# Shaping an antibody against a hydrogenase maturation protease

The target, a bacterial hydrogenase maturation protease: MGRQGNRVLIIGYGNPGRLDDGLGPEFAARMEKLNLEGVTVDSNYQLAVEDAAAIAEHDFVIFADADTAGAEPFHFEAVVPRSHMSFSSHSISADALMAMAEDLLNSRAEAYMLGIRGYEFNQFGERISPKALENLDSALDFMKQALEDCNFENYVTRNTAENR

The starting antibody Fv: VH: QVQLVQSGAEVKKPGSSVKVSCKASGYWFEFYYTNWVRQAPGQGLEWMGRVLPILQETDYAEKFKKRVTITADKSTSTAYMELSSLRSEDTAVYYCARFTKGSRSQNYWGQGTLVTVSS VL: EIVLTQSPDFQSVTPKEKVTITCSANSATFNLYWYQQKPDQSPKLWVHGATNLESGVPSRFSGSGSGTDFTLTINSLEAEDAATYYCHHDDNDLSTFGGGTKVEIK

The site centres on the target's Asn44–Ala48 loop and the acidic Glu50 and Asp51 just beyond it. Around them lie a strand (Thr40–Asn44), a loop bearing Ser89 and His90, and a hydrophobic helical patch at Met100, Leu104 and Leu105.

Antibody residues are labelled VH or VL and numbered sequentially along each chain; unlabelled residues are the target's. Every structure and binding outcome here is computed, not measured. Each mutant is built on, and compared with, the incumbent, the best design so far.

## CDR-H3 and its neighbours

The first mutant combines VH F31Y/R50K/S103R with VL F30H. VH Phe31 sits in the hydrophobic patch, VH Arg50 grazes His90, VH Ser103 hydrogen-bonds to the Val41 backbone, and VL Phe30 lies against Pro16 and Tyr45. Predicted affinity is far lower. No reliable pose emerges, though making two hydrophobic contacts more polar may contribute.

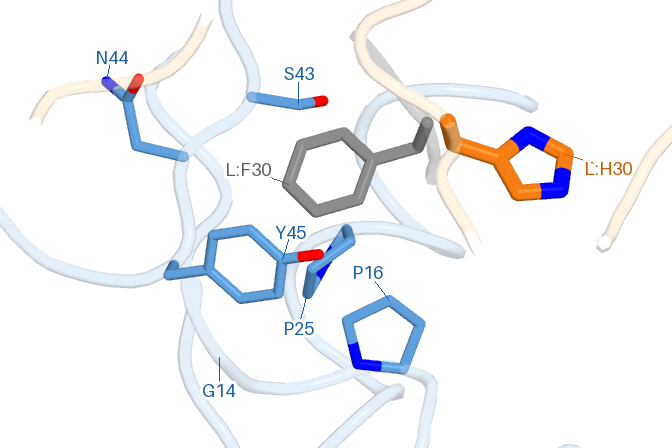
VL F30H overlaid on the earlier pose near Pro16 and Tyr45, with the old side chain gray, the new one orange and target residues blue. These views use one predicted model apiece and draw its polar contacts as dashes; only those that persist from model to model count as bonds in the text.

Next comes VH L55F/K101R/S103K. VH Leu55 rests on Phe87–Ser89, VH Lys101 bonds to Asn44 and Asp51, and VH Ser103 touches Glu32 as well as Val41. This mutant ranks better and becomes the incumbent. VH Phe55 reaches Met100, VH Arg101 keeps the Asp51 salt bridge while hydrogen-bonding to the Gln46 backbone, and VH Lys103 pairs with Glu32. Long, positive side chains plausibly suit this acidic surface, although the larger ring may also help.

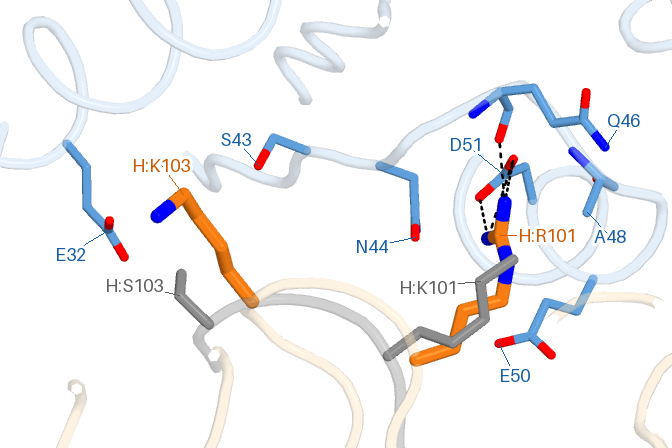
VH K101R/S103K near Glu32, Gln46 and Asp51, with the old binder overlaid on the new pose.

VH Y32I/Y33Q/R101F/G102A replaces that arginine, along with VH Tyr32 on Glu50 and Ala53, VH Tyr33 bonded to Ser89, and VH Gly102 skimming the strand. Predicted affinity decreases sharply. VH Phe101 makes only glancing contact, and the Asp51 and Ser89 bonds disappear, probably with too little to compensate.

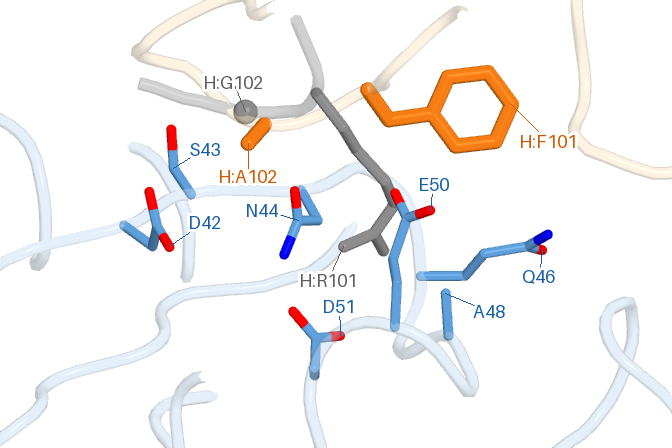
VH R101F/G102A beside Asn44, Gln46 and Asp51.

VH F31V/Y33E/R101Q again changes the Ser89 and Asp51 partners, and shrinks the ring on the hydrophobic patch. The ranking is about the same, so the incumbent stays. VH Val31 settles on Val49 and Glu50, VH Glu33 finds no steady partner, and VH Gln101 hydrogen-bonds to Asn44. A polar residue can apparently stand in for arginine here, unless the valine masks a cost.

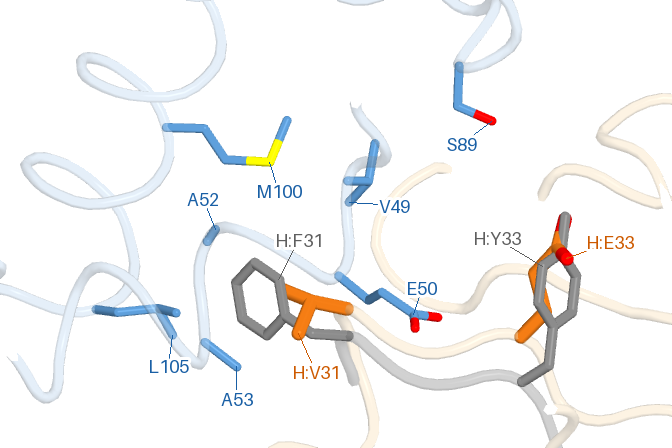
VH F31V/Y33E near Val49, Glu50 and Ser89.

## The strand, the hydrophobic patch and His90

In VH K103Q/R104Y with VL N92L, the outgoing residues are VH Lys103 at Glu32, VH Arg104 along Thr40–Asp42, and VL Asn92 bonded to His90. Predicted affinity is essentially unchanged. The Glu32 salt bridge goes, but backbone bonds to Asp42 and His90 survive, and VL Leu92 adds contact with Gln46 and Ala48. Reliance on the backbone may explain the tolerance.

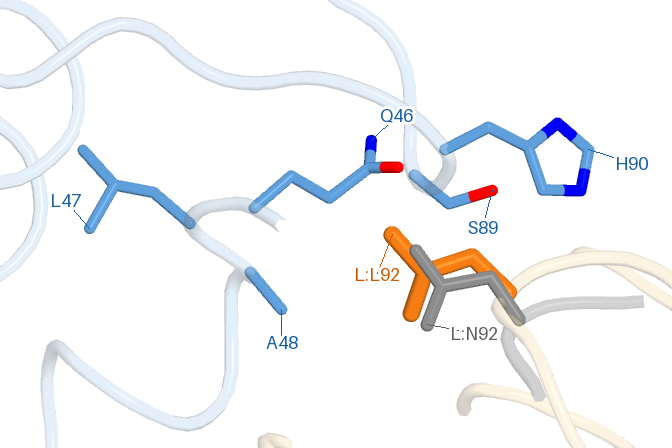
VL N92L beside Gln46, Ala48 and His90.

VH F31Y/R101Y/G102D with VL F30Y adds hydroxyls to the rings on the hydrophobic patch and Tyr45, replaces Asp51's partner, and gives the strand-side glycine a charge. The calculation strongly disfavors it and finds no dependable pose. An aspartate near Asp42 and Asp51 could be repelled. F31Y also appeared in the first mutant, making it a suspect without proof.

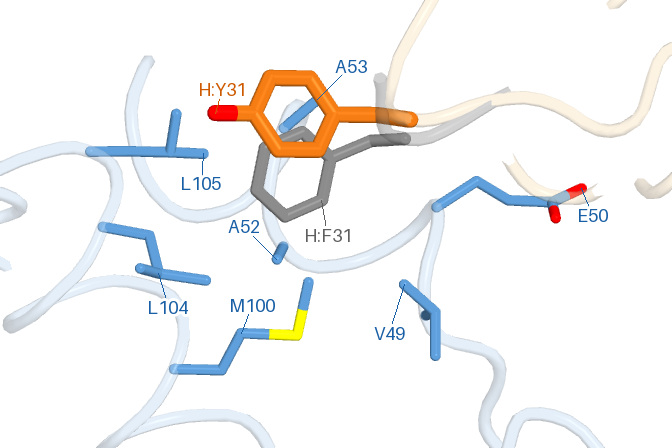
VH F31Y at the patch formed by Met100, Leu104 and Leu105.

VH F31V/R104L with VL N92D revisits the contacts with the hydrophobic patch, the strand and His90. Predicted affinity is higher, giving a new incumbent. VH Val31 forms a backbone-to-backbone hydrogen bond with Glu50, VH Leu104 lies on Thr40 and Asp42, and VL Asp92 bonds to Gln46 while holding His90. VH Ser105 also bonds to Glu50. The smaller valine may let CDR-H1 approach more closely, though the three mutations share the credit.

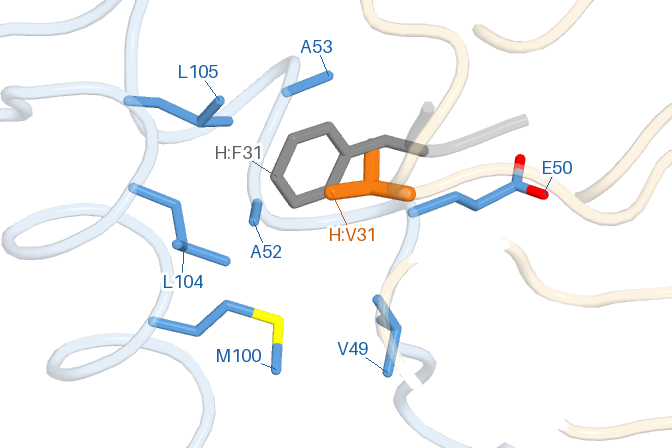
VH F31V beside Val49, Glu50 and the hydrophobic patch.

## Around Gln46 and Glu50

VH Y32A with VL D92E/D93S trims the ring on Glu50 and Ala53, lengthens Gln46's partner, and changes VL Asp93, which only brushes His90. This ranks worse. VH Ala32 scarcely reaches Glu50, VL Glu92 misses Gln46, and VH Val31 loses its backbone bond. Both lost packing and an overlong acid are plausible causes.

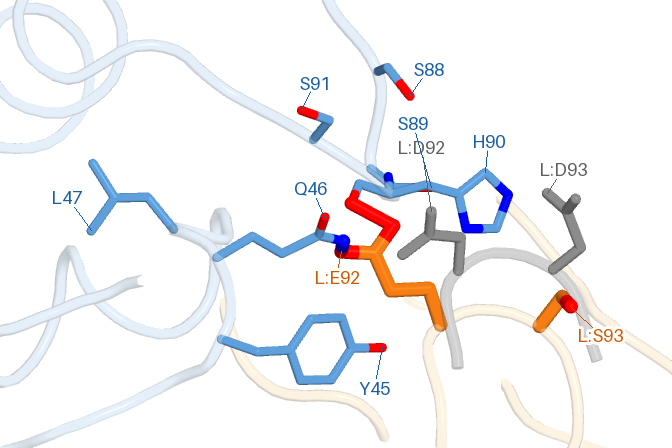
VL D92E/D93S near Gln46 and His90.

VH R101V/G102L with VL N31Q alters the arginine at Asp51, the glycine now backbone-bonded to Asn44, and VL Asn31 on Tyr45. Predicted affinity decreases. VH Val101 touches only Asn44, VH Leu102 sits against Glu50 and Asp51, and VL Gln31 drifts from Tyr45. Replacing hydrogen bonds with hydrocarbon beside carboxylates is probably costly.

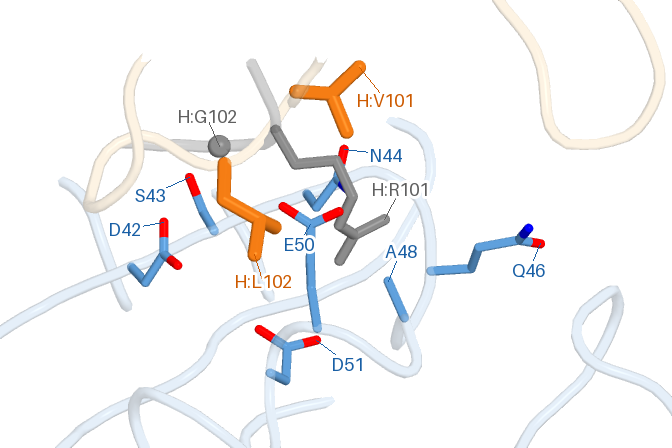
VH R101V/G102L near Asn44, Glu50 and Asp51.

VH V31I/Y33F/E57Y/S105Y changes two Glu50 partners, VH Val31 and VH Ser105, plus VH Tyr33 on His90 and VH Glu57 on Ser88 and Ser89. Here predicted affinity is lower. VH Phe33 gains a backbone bond to Glu50 and VH Tyr57 still touches Ser89, but VH Ile31 leaves Glu50 and VH Tyr105 has no stable contact. The added bulk may fit poorly.

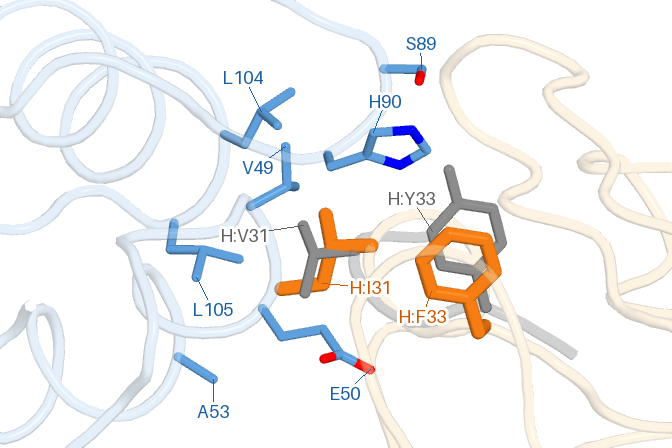
VH V31I/Y33F near Val49, Glu50 and His90.

With VH Y32R/Y33W/F55N, the rings on Glu50, His90 and Met100 all change. The calculation shows no clear preference. VH Arg32 forms a salt bridge with Glu50 and VH Trp33 contacts Glu50 and Ser89. Meanwhile VH Asn55 leaves Met100, and VH Val31 and VH Ser105 release Glu50, so gains and losses may cancel.

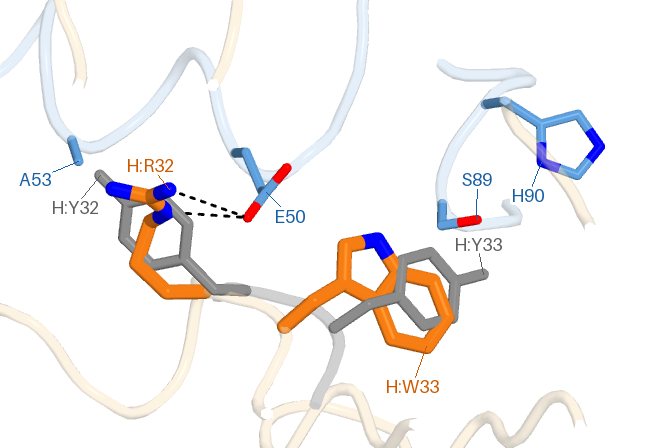
VH Y32R/Y33W near Glu50, Ser89 and His90.

## CDR-H1 and the Tyr45 edge

VH E30I/Y32F/I54V comes with VL F30L. VH Glu30 grazes Leu104, VH Tyr32 covers Glu50 and Ala53, VH Ile54 meets Met100 and Leu104, and VL Phe30 now touches Asn15 and Gly17. The calculation favors this mutant, which takes over as incumbent. VL Leu30 lies on Tyr45 and bonds to it through its backbone. VH Phe32 keeps its contacts, VH Val54 retains Leu104, and VH Ile30 brushes Leu105. The Tyr45 fit may help, as may removing a charge beside the hydrophobic patch.

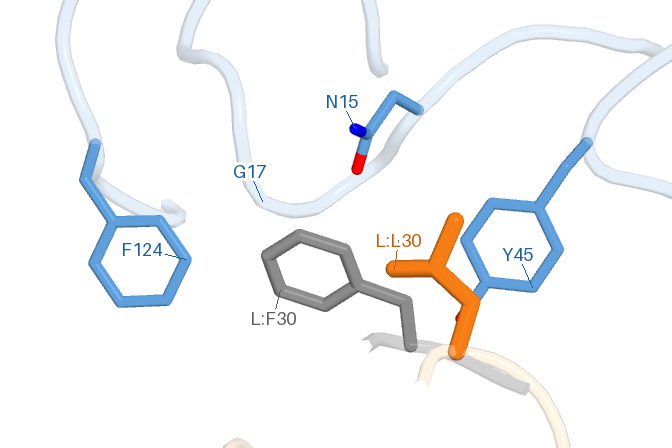
VL F30L near Asn15, Gly17 and Tyr45.

VH F32L/Y33E/D59E/L104G changes the ring on Glu50 and Ala53, the tyrosine again bonded to Ser89, an aspartate barely reaching His90, and the leucine on the strand. It ranks far worse. VH Leu32 and VH Glu59 keep similar contacts, but VH Gly104 loses the strand, VH Arg101 loses packing, and VH Glu33 sits near the like charge of Glu50. Y33E was tolerated in an earlier combination, so any repulsion probably depends on its surroundings.

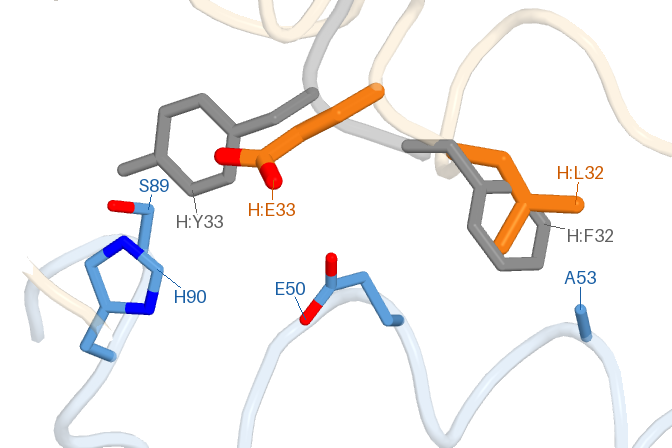
VH F32L/Y33E near Glu50, Ala53 and Ser89.

## Along CDR-H3

VH T100S/G102S/S105F involves a threonine with no steady contact and the residues bonded to Asn44 and Glu50. Predicted affinity holds roughly level. VH Ser100 takes over Glu50, VH Ser102 bonds to Asp42, and VH Phe105 rests on Ala53 and Ala54. These contacts may offset the old bonds and some lost VH Arg101 packing.

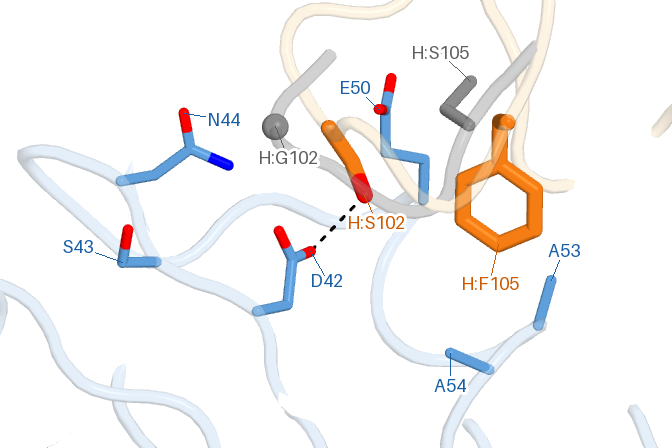
VH G102S/S105F near Asp42, Asn44, Ala53 and Ala54.

VH W28P/K103P with VL N31R replaces the tryptophan on Ala53 and Leu105, the lysine bonded to Glu32 and Asp42, and the asparagine on Tyr45. It ranks about the same. VH Pro28 and VL Arg31 keep their predecessors' partners, while VH Pro103 loses both bonds. The contacts do not explain why that costs so little.

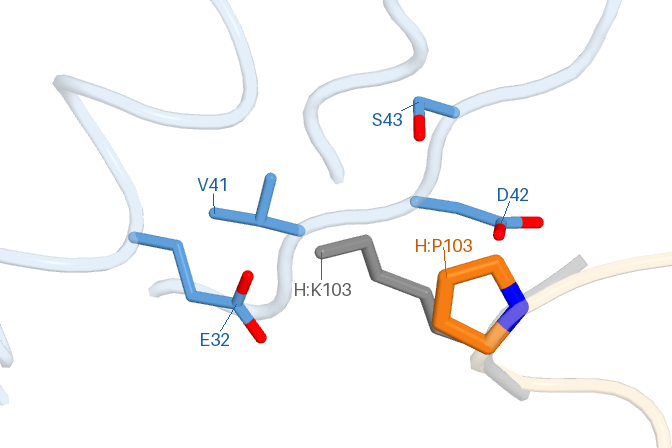
VH K103P near Glu32 and Asp42.

## What the target wants

The best design carries VH E30I/F31V/Y32F/I54V/L55F/K101R/S103K/R104L and VL F30L/N92D. It ranks far better than the start, with a confidently predicted interface.

Its sequence: VH: QVQLVQSGAEVKKPGSSVKVSCKASGYWFIVFYTNWVRQAPGQGLEWMGRVLPVFQETDYAEKFKKRVTITADKSTSTAYMELSSLRSEDTAVYYCARFTRGKLSQNYWGQGTLVTVSS VL: EIVLTQSPDFQSVTPKEKVTITCSANSATLNLYWYQQKPDQSPKLWVHGATNLESGVPSRFSGSGSGTDFTLTINSLEAEDAATYYCHHDDDDLSTFGGGTKVEIK

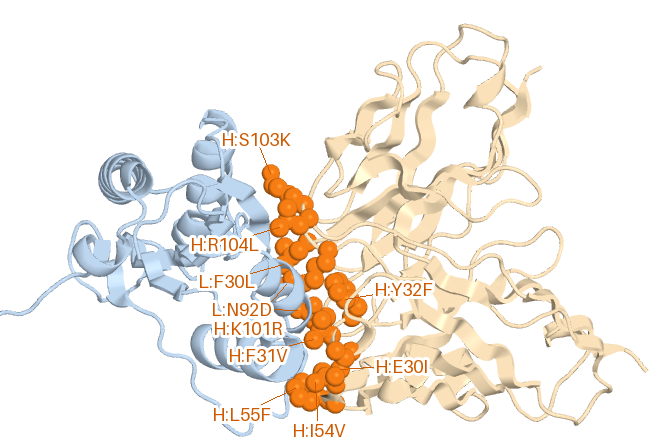
The final complex, with the target pale blue, the binder pale orange and side chains that differ from the start as orange spheres.

Since mutations always came in groups, each preference is an inference. At the acidic centre, the predictions favor a long hydrogen-bond donor at VH 101, preferably arginine reaching Gln46 and Asp51, followed by glycine or serine. They favor compact valine at VH 31 and a large side chain such as phenylalanine at VH 32 against Glu50, with an aromatic at VH 33 near Ser89.

Further out, the calculation favors hydrophobic residues at VH 54 and 55 on the helical patch, leucine at VH 104 on the strand, leucine at VL 30 on Tyr45, and aspartate at VL 92 between Gln46 and His90. VH 28 and 103 appear more forgiving.

Disfavored combinations include those with hydrophobic or aromatic residues at VH 101, aspartate or leucine at VH 102, tyrosine at VH 31, and those that strip the packing from VH 32 or 104.